Substitutions in a nanobody designed against a cyanobacterial DUF4189 protein

The target is a DUF4189 domain-containing protein from Cyanobacteriota.

Target sequence: MLQKLFSKWVVVTALTLPLFGSVHVAKAQNTYGATAYSPTSDATGISWDHATEKEALNAAVAACNQQSGGANDCEPLTSNSNNCGAIAVGKGGAGAGWGDDKAAAEAQALAGCSELEGGSCKIQLSACNN

Starting nanobody, numbered sequentially along the chain: QVQLVESGGGVVQAGGSLRLSCAASGSSFRVNSMAWYRQAPGNVRRLVAAIDFDDGSTNYEDSVRGRFTISRDNAENTVSLQMNSLKPEDTAIYYCNVKAYNKALDFFVLSWGQGTQVTVSS

Predicted starting complex, target first:
Amino acid sequence: MLQKLFSKWVVVTALTLPLFGSVHVAKAQNTYGATAYSPTSDATGISWDHATEKEALNAAVAACNQQSGGANDCEPLTSNSNNCGAIAVGKGGAGAGWGDDKAAAEAQALAGCSELEGGSCKIQLSACNN
Amino acid sequence: QVQLVESGGGVVQAGGSLRLSCAASGSSFRVNSMAWYRQAPGNVRRLVAAIDFDDGSTNYEDSVRGRFTISRDNAENTVSLQMNSLKPEDTAIYYCNVKAYNKALDFFVLSWGQGTQVTVSS
Repeated sequence: MLQKLFSKWVVVTALTLPLFGSVHVAKAQNTYGATAYSPTSDATGISWDHATEKEALNAAVAACNQQSGGANDCEPLTSNSNNCGAIAVGKGGAGAGWGDDKAAAEAQALAGCSELEGGSCKIQLSACNN
Repeated sequence: QVQLVESGGGVVQAGGSLRLSCAASGSSFRVNSMAWYRQAPGNVRRLVAAIDFDDGSTNYEDSVRGRFTISRDNAENTVSLQMNSLKPEDTAIYYCNVKAYNKALDFFVLSWGQGTQVTVSS
């Protein structure tokens, strides 16, 4: 019985192979997102599913500037890869972060925003990479 | 909580100089960049100068280039603005701005200071 387990049923217990695949070794194809913020207008921007961090940052800034009412002073706040990003705005600034899902990313964005003296934090944008 | 304390504002005659300072304080953060903005009466707040705290690269608005110098002190989380050859058009409230990262909790914050008045008399 022990010898059969070593020879054949150890191979059958290769059902652990699917669990090994669940380690999410989905490397080699990173997808990037970013957030951007206008300090003067409180405009925000978000990007996701970009091939590079630079492309994600540039896309978030561009989206933010389109919402800035001509301020055009949006700057990148954070970037993320293979997960979700979020941005929150409050009195006197913004906070941003990332996480494995939207709720986690939003919690980090609110945590950053809670560092503001003015409070009144509100999630503005969140998005996930594929 | 991140707090910004500006100092060094005041009244000066045209052609004079002032040095603004801003210290960022709070727990568990690393400064990524700091900047000075200004708001003249009846105008929107606009960037004056910014400095990256990692590589020290700077960006200036055209009207202050060659007259103003932004500098950093990474150990004190402090940004300064040396303002030379001041003009009446430089009269404004000057605001400090910080972008900071909390390494322990993996978030960013961007925050304003309270502002300091600079008045340049002719």

All structures and effects on binding are computational judgments from a structure prediction model, not measurements.

The first variant combines R30T and N32S in CDR1 with L110I in CDR3, and it ranks better than the starting design. Neither CDR1 position holds a steady contact before or after. Binder L110 packs against target Y37, P39, E75 and L77, whereas I110 keeps only Y37 and L77, along with the backbone hydrogen bond to target A94. Isoleucine favors an extended backbone and may suit this pairing with a target strand, but its contribution is not isolated. The variant becomes the parent sequence.

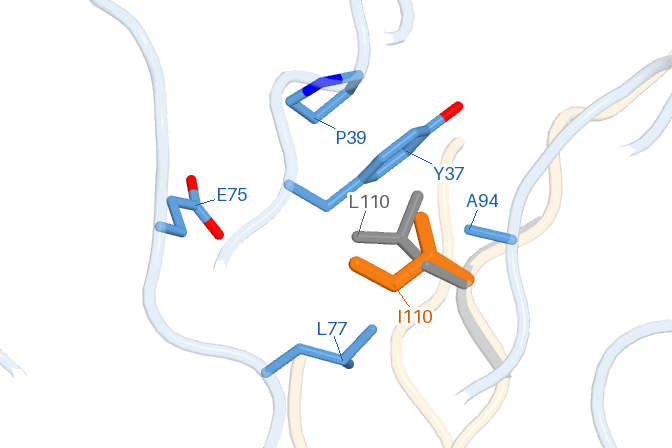
L110I beside target Y37, P39, E75, L77 and A94, with the old side chain in gray, the new one in orange and target residues in blue. Throughout, dashed lines are the polar contacts of just the one model drawn; the text goes by what most predictions agree on, which may be fewer bonds.

Introducing N102R, F108Y and I110F into CDR3 is predicted to weaken binding greatly. R102 forms a new salt bridge with target E115, and F110 reaches target P39 and E75. However, the backbone hydrogen bonds from binder 108 to target A96 and from binder 110 to target A94 both disappear. Y108 also loses target W98, while binder F29 and V109 lose target E115 and G112, respectively. The larger rings may push CDR3 off the target strand, a cost the salt bridge does not appear to repay.

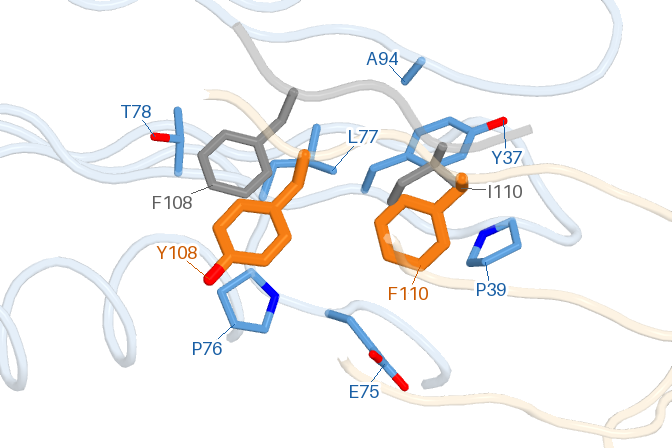
I110F and F108Y with target Y37, P39, E75, L77, T78 and A94.

With K99Q, F108W and S111R in CDR3, the design ranks far worse. In the parent sequence, K99 hydrogen bonds to the backbone of target P76 and packs against L77, F108 lies against target L77, T78 and W98, and S111 grazes target G92 and L116. The variant cannot be placed reliably on the target. Crowding by tryptophan or arginine is plausible, as is the loss of the lysine.

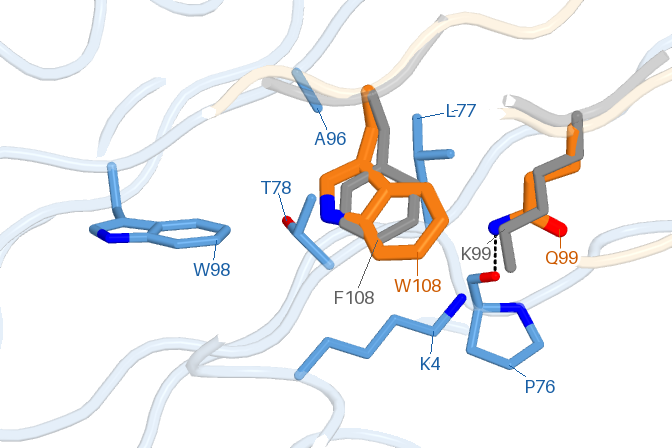
F108W and K99Q with target P76, L77, T78, A96 and W98.

The combination F108S, I110D and S111T also ranks far worse, and its binding mode is uncertain. It replaces the hydrophobic side chains that cover target L77 with polar ones and brings an aspartate near target E75. Lost packing and charge repulsion are likely causes, though the substitutions cannot be separated.

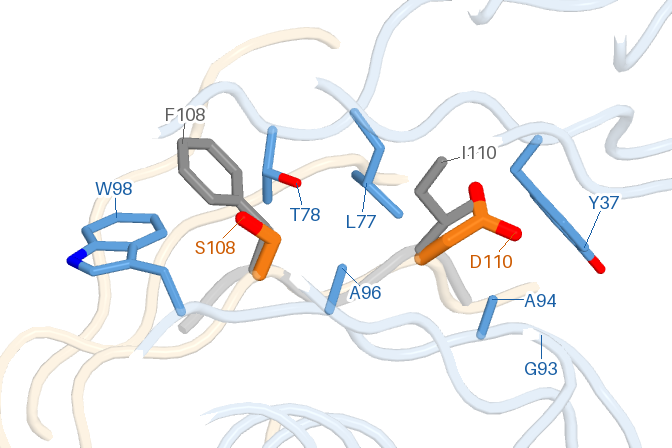
I110D and F108S, laid onto the parent pose, with target Y37, L77, T78, A94, A96 and W98.

I110K alone is predicted to weaken binding. The lysine keeps target Y37 and the backbone bond to A94, and it adds a salt bridge with target E75, but it gives up L77. Binder F29 and W112 also lose their packing against target E115 and G92, respectively. A long, charged side chain seems to fit poorly here, even with an acidic partner available.

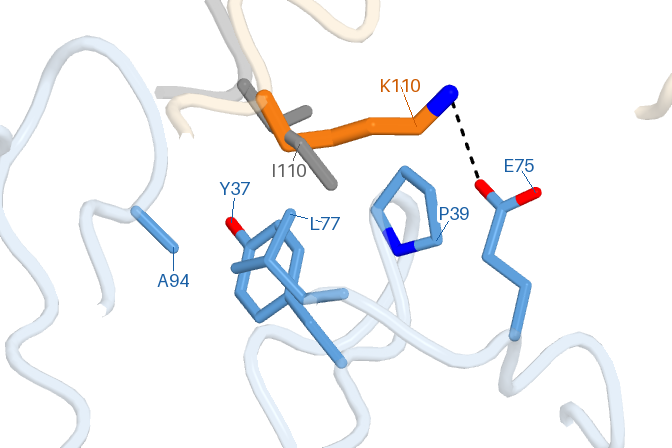
I110K with target Y37, P39, E75, L77 and A94.

The single substitution K99G ranks far worse. Glycine retains neither the hydrogen bond to target P76 nor the packing against L77, and binder F108 loses target W98. The lysine probably supports the arrangement of CDR3 as well as touching the target, and glycine may additionally loosen the base of the loop.

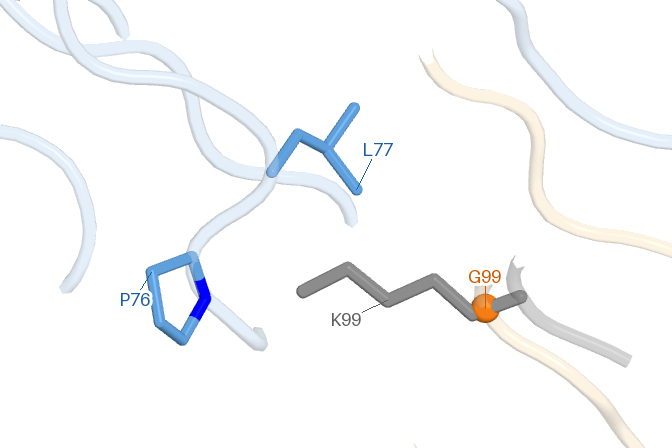
K99G with target P76 and L77.

A variant carrying Y101F, F107V and F108V in CDR3 ranks worse. Binder Y101 and F108 both pack against target W98, and neither replacement does, although V108 keeps target L77, T78 and the backbone bond to A96. On the target helix, V107 touches Q108 and G112 where F107 touched A111, G112 and E115. Reduced aromatic packing may explain the decline, but no single substitution can be assigned the cost.

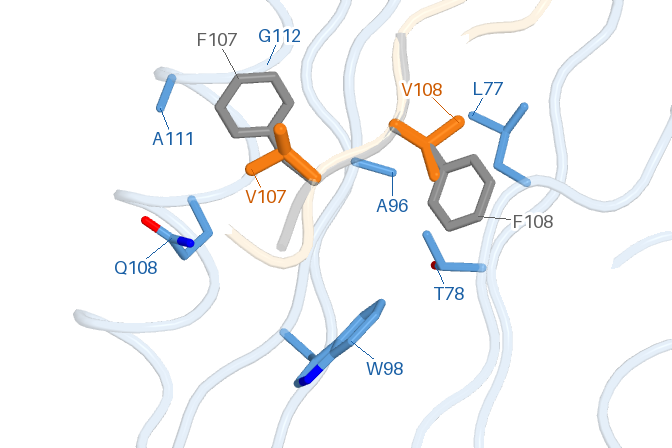
F108V and F107V with target L77, T78, A96, W98, Q108, A111 and G112.

S33G, in CDR1, is predicted to weaken binding. Neither residue makes a steady target contact, and binder K99 even gains a salt bridge with target E75. The contacts do not explain this result, though added loop flexibility is one possibility.

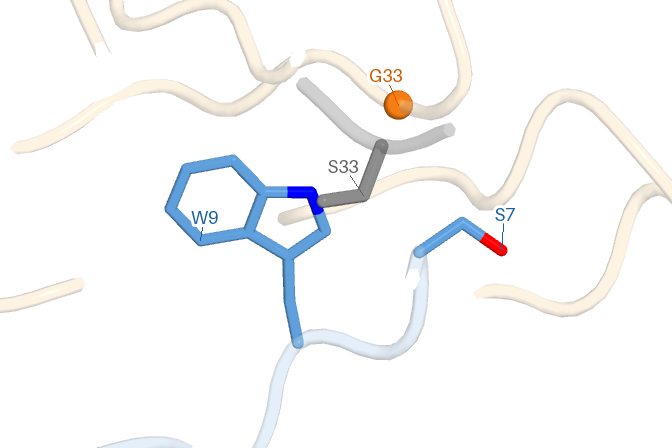
S33G with target S7 and W9.

Together, K99E, F108M and S111D rank far worse, leaving no dependable model of the complex. The variant reverses a positive charge near target E75, removes the ring that covers target L77, T78 and W98, and places an acid by target G92 and L116. The added negative charge may be unfavorable on a surface that already carries acidic residues. The parent sequence is still the first variant.

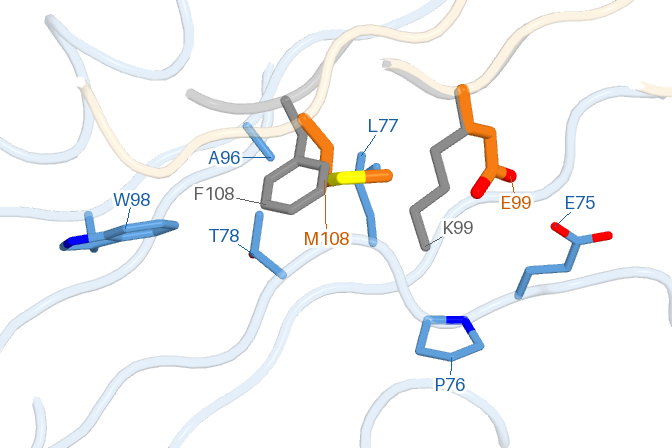
F108M and K99E, laid onto the parent pose, with target E75, P76, L77, T78, A96 and W98.

The next variant joins S28T in CDR1 to F107G and I110A in CDR3, and is predicted to strengthen binding. T28 hydrogen bonds to target E115, where serine had no steady contact. G107 only skims target A96, Q108 and G112, and A110 keeps just its backbone bond to target A94. The nanobody shifts, so that binder V2 packs against target E115, binder L105 reaches target A111, and binder Y37 trades packing on target T40 for a hydrogen bond to E75. Binder K99 leaves target P76 and L77. The smaller side chains may allow this reseating, although the gain belongs to the three substitutions jointly. This variant becomes the parent sequence.

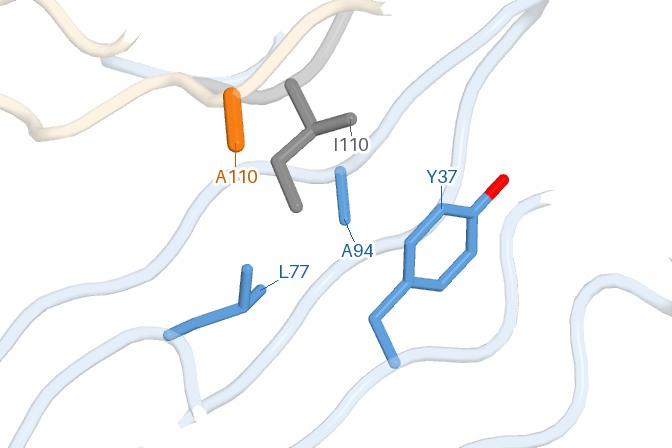
I110A with target Y37, L77 and A94.

T28G ranks far worse than the new parent sequence. It removes the hydroxyl that bonds to target E115, and the model no longer settles on a trustworthy pose. The shifted arrangement appears to depend on this threonine, through its hydrogen bond, its restraint of CDR1, or both.

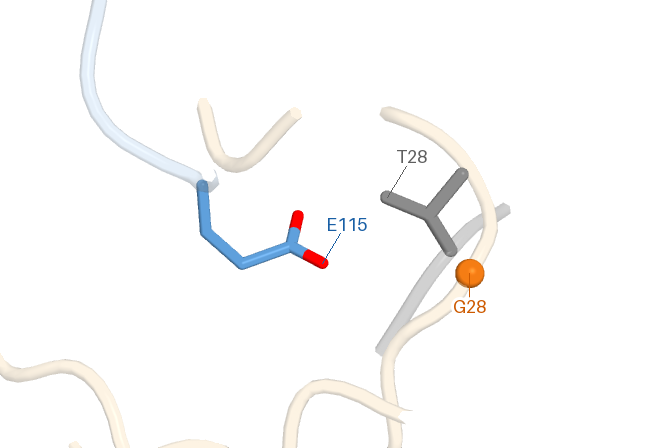
T28G, laid onto the parent pose, with target E115.

Combining Y101F, A110G and S111P is predicted to weaken binding sharply, and the pose is again unresolved. In the parent sequence, Y101 only brushes target W98, A110 pairs with the backbone of target A94, and S111 lies loosely by target G92, G93 and L116. A flexible glycine followed by a proline, which lacks a backbone NH, could disrupt the pairing of CDR3 with the target strand.

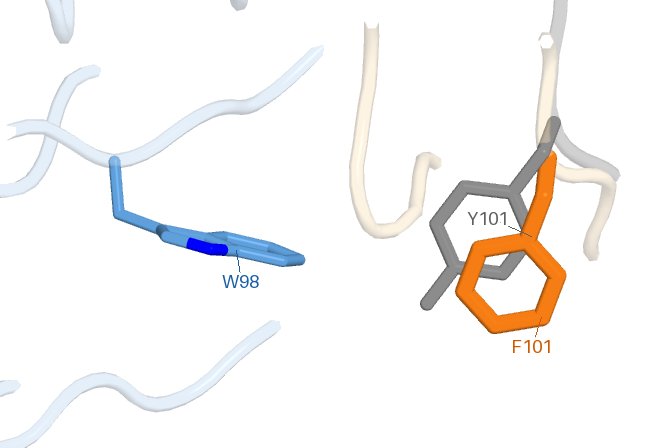
Y101F, laid onto the parent pose, with target W98.

D106Y, in CDR3, ranks better. Aspartate and tyrosine alike make only marginal contact with target Q108. The gains appear at the binder's N terminus, where Q1 hydrogen bonds to the backbone of target S114, and Q3 both hydrogen bonds to and packs against target E117. The effect therefore seems indirect, perhaps through a change in loop shape or the removal of a negative charge. The substitution is carried into the parent sequence.

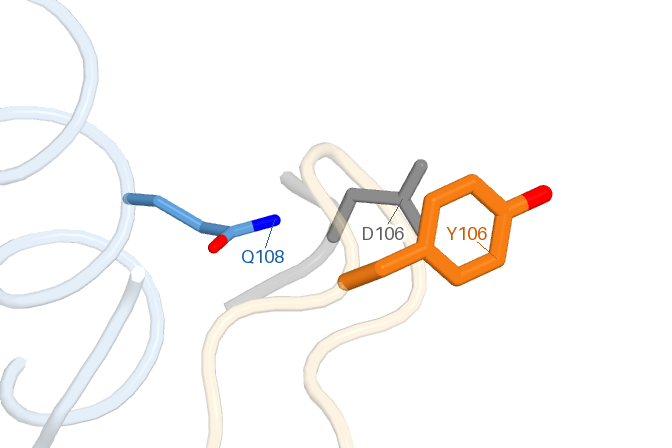
D106Y with target Q108.

On its own, S111D ranks far worse and yields no reliable placement. Serine makes only light contact with target G92, G93 and L116, but it sits between binder A110 and W112, which both bond to the target backbone. A carboxylate may be hard to accommodate there, with no positive partner among these target residues.

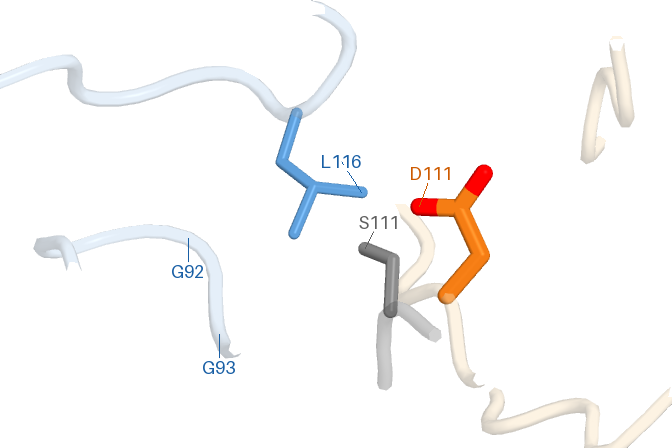
S111D with target G92, G93 and L116.

Predicted binding is much weaker with G107Q, F108K and V109E, and the complex cannot be modelled with confidence. In the parent sequence, G107 lies near the target helix, F108 packs against target L77, T78 and A96, and V109 against target G112, E115 and L116. Charged side chains probably suit this largely nonpolar packing poorly, and E109 may be repelled by target E115.

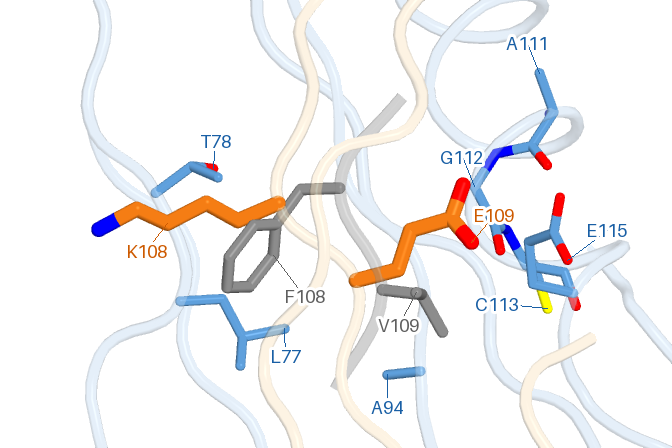
F108K and V109E, laid onto the parent pose, with target L77, T78, A94, A111, G112 and E115.

A variant with T28A and F29K in CDR1 and G107T in CDR3 ranks far worse. A28 loses the hydrogen bond to target E115, and K29 only grazes that residue, against which F29 packed. T107 adds packing on target Q108 and G112, but the pose moves, and binder V2, Y37 and N102 lose packing on target E115, E75 and A111, respectively. The result is consistent with a need for T28, although the other substitutions may contribute.

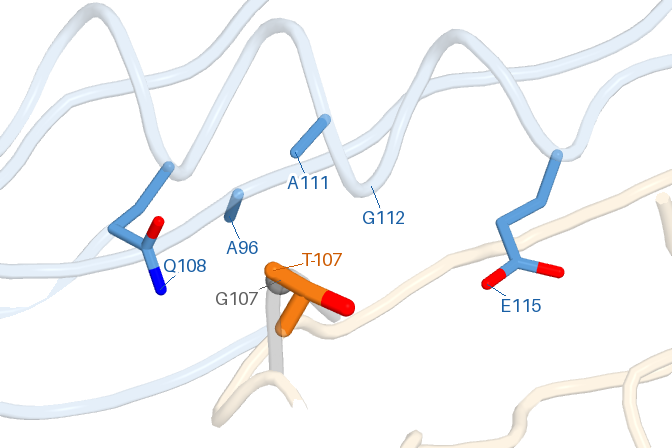
G107T with target A96, Q108, A111, G112 and E115.

The best design overall is the D106Y variant, which ranks far better than the starting design and has a confidently predicted interface. Relative to the start, it carries S28T, R30T, N32S, D106Y, F107G and L110A.

Final sequence: QVQLVESGGGVVQAGGSLRLSCAASGSTFTVSSMAWYRQAPGNVRRLVAAIDFDDGSTNYEDSVRGRFTISRDNAENTVSLQMNSLKPEDTAIYYCNVKAYNKALYGFVASWGQGTQVTVSS

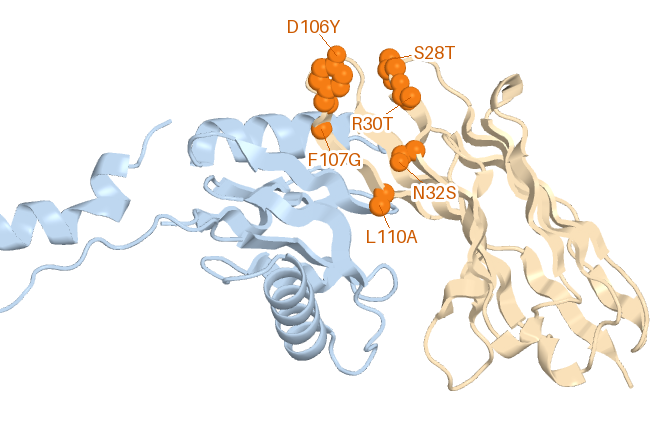
The final complex, with the target in pale blue, the binder in pale orange and side chains that differ from the start as orange spheres.

The predictions favor a binder that runs CDR3 along the target's G92 to A96 segment, with backbone hydrogen bonds from binder F108, A110 and W112 to target A96, A94 and G92. Hydrophobic side chains flank this pairing: binder F108 covers target L77 and T78, V109 meets the target helix and L116, and W112 lies against target Y37, P39 and E75. Small residues at binder 107 and 110 work in combination with threonine at 28, and tyrosine is preferred to aspartate at 106.

Target E115 is the main polar anchor, engaged by binder Q1, V2, T28, F29 and N102, with Q3 on the neighboring E117. Target E75 takes a salt bridge from binder K99 and a hydrogen bond from binder Y37. The predictions argue against glycine at binder 28, 33 or 99, lysine at 110 and aspartate at 111. Every variant that replaces F108 also ranks worse, though always with other substitutions present. A new salt bridge does not by itself signal improvement, particularly when backbone pairing or hydrophobic packing is lost.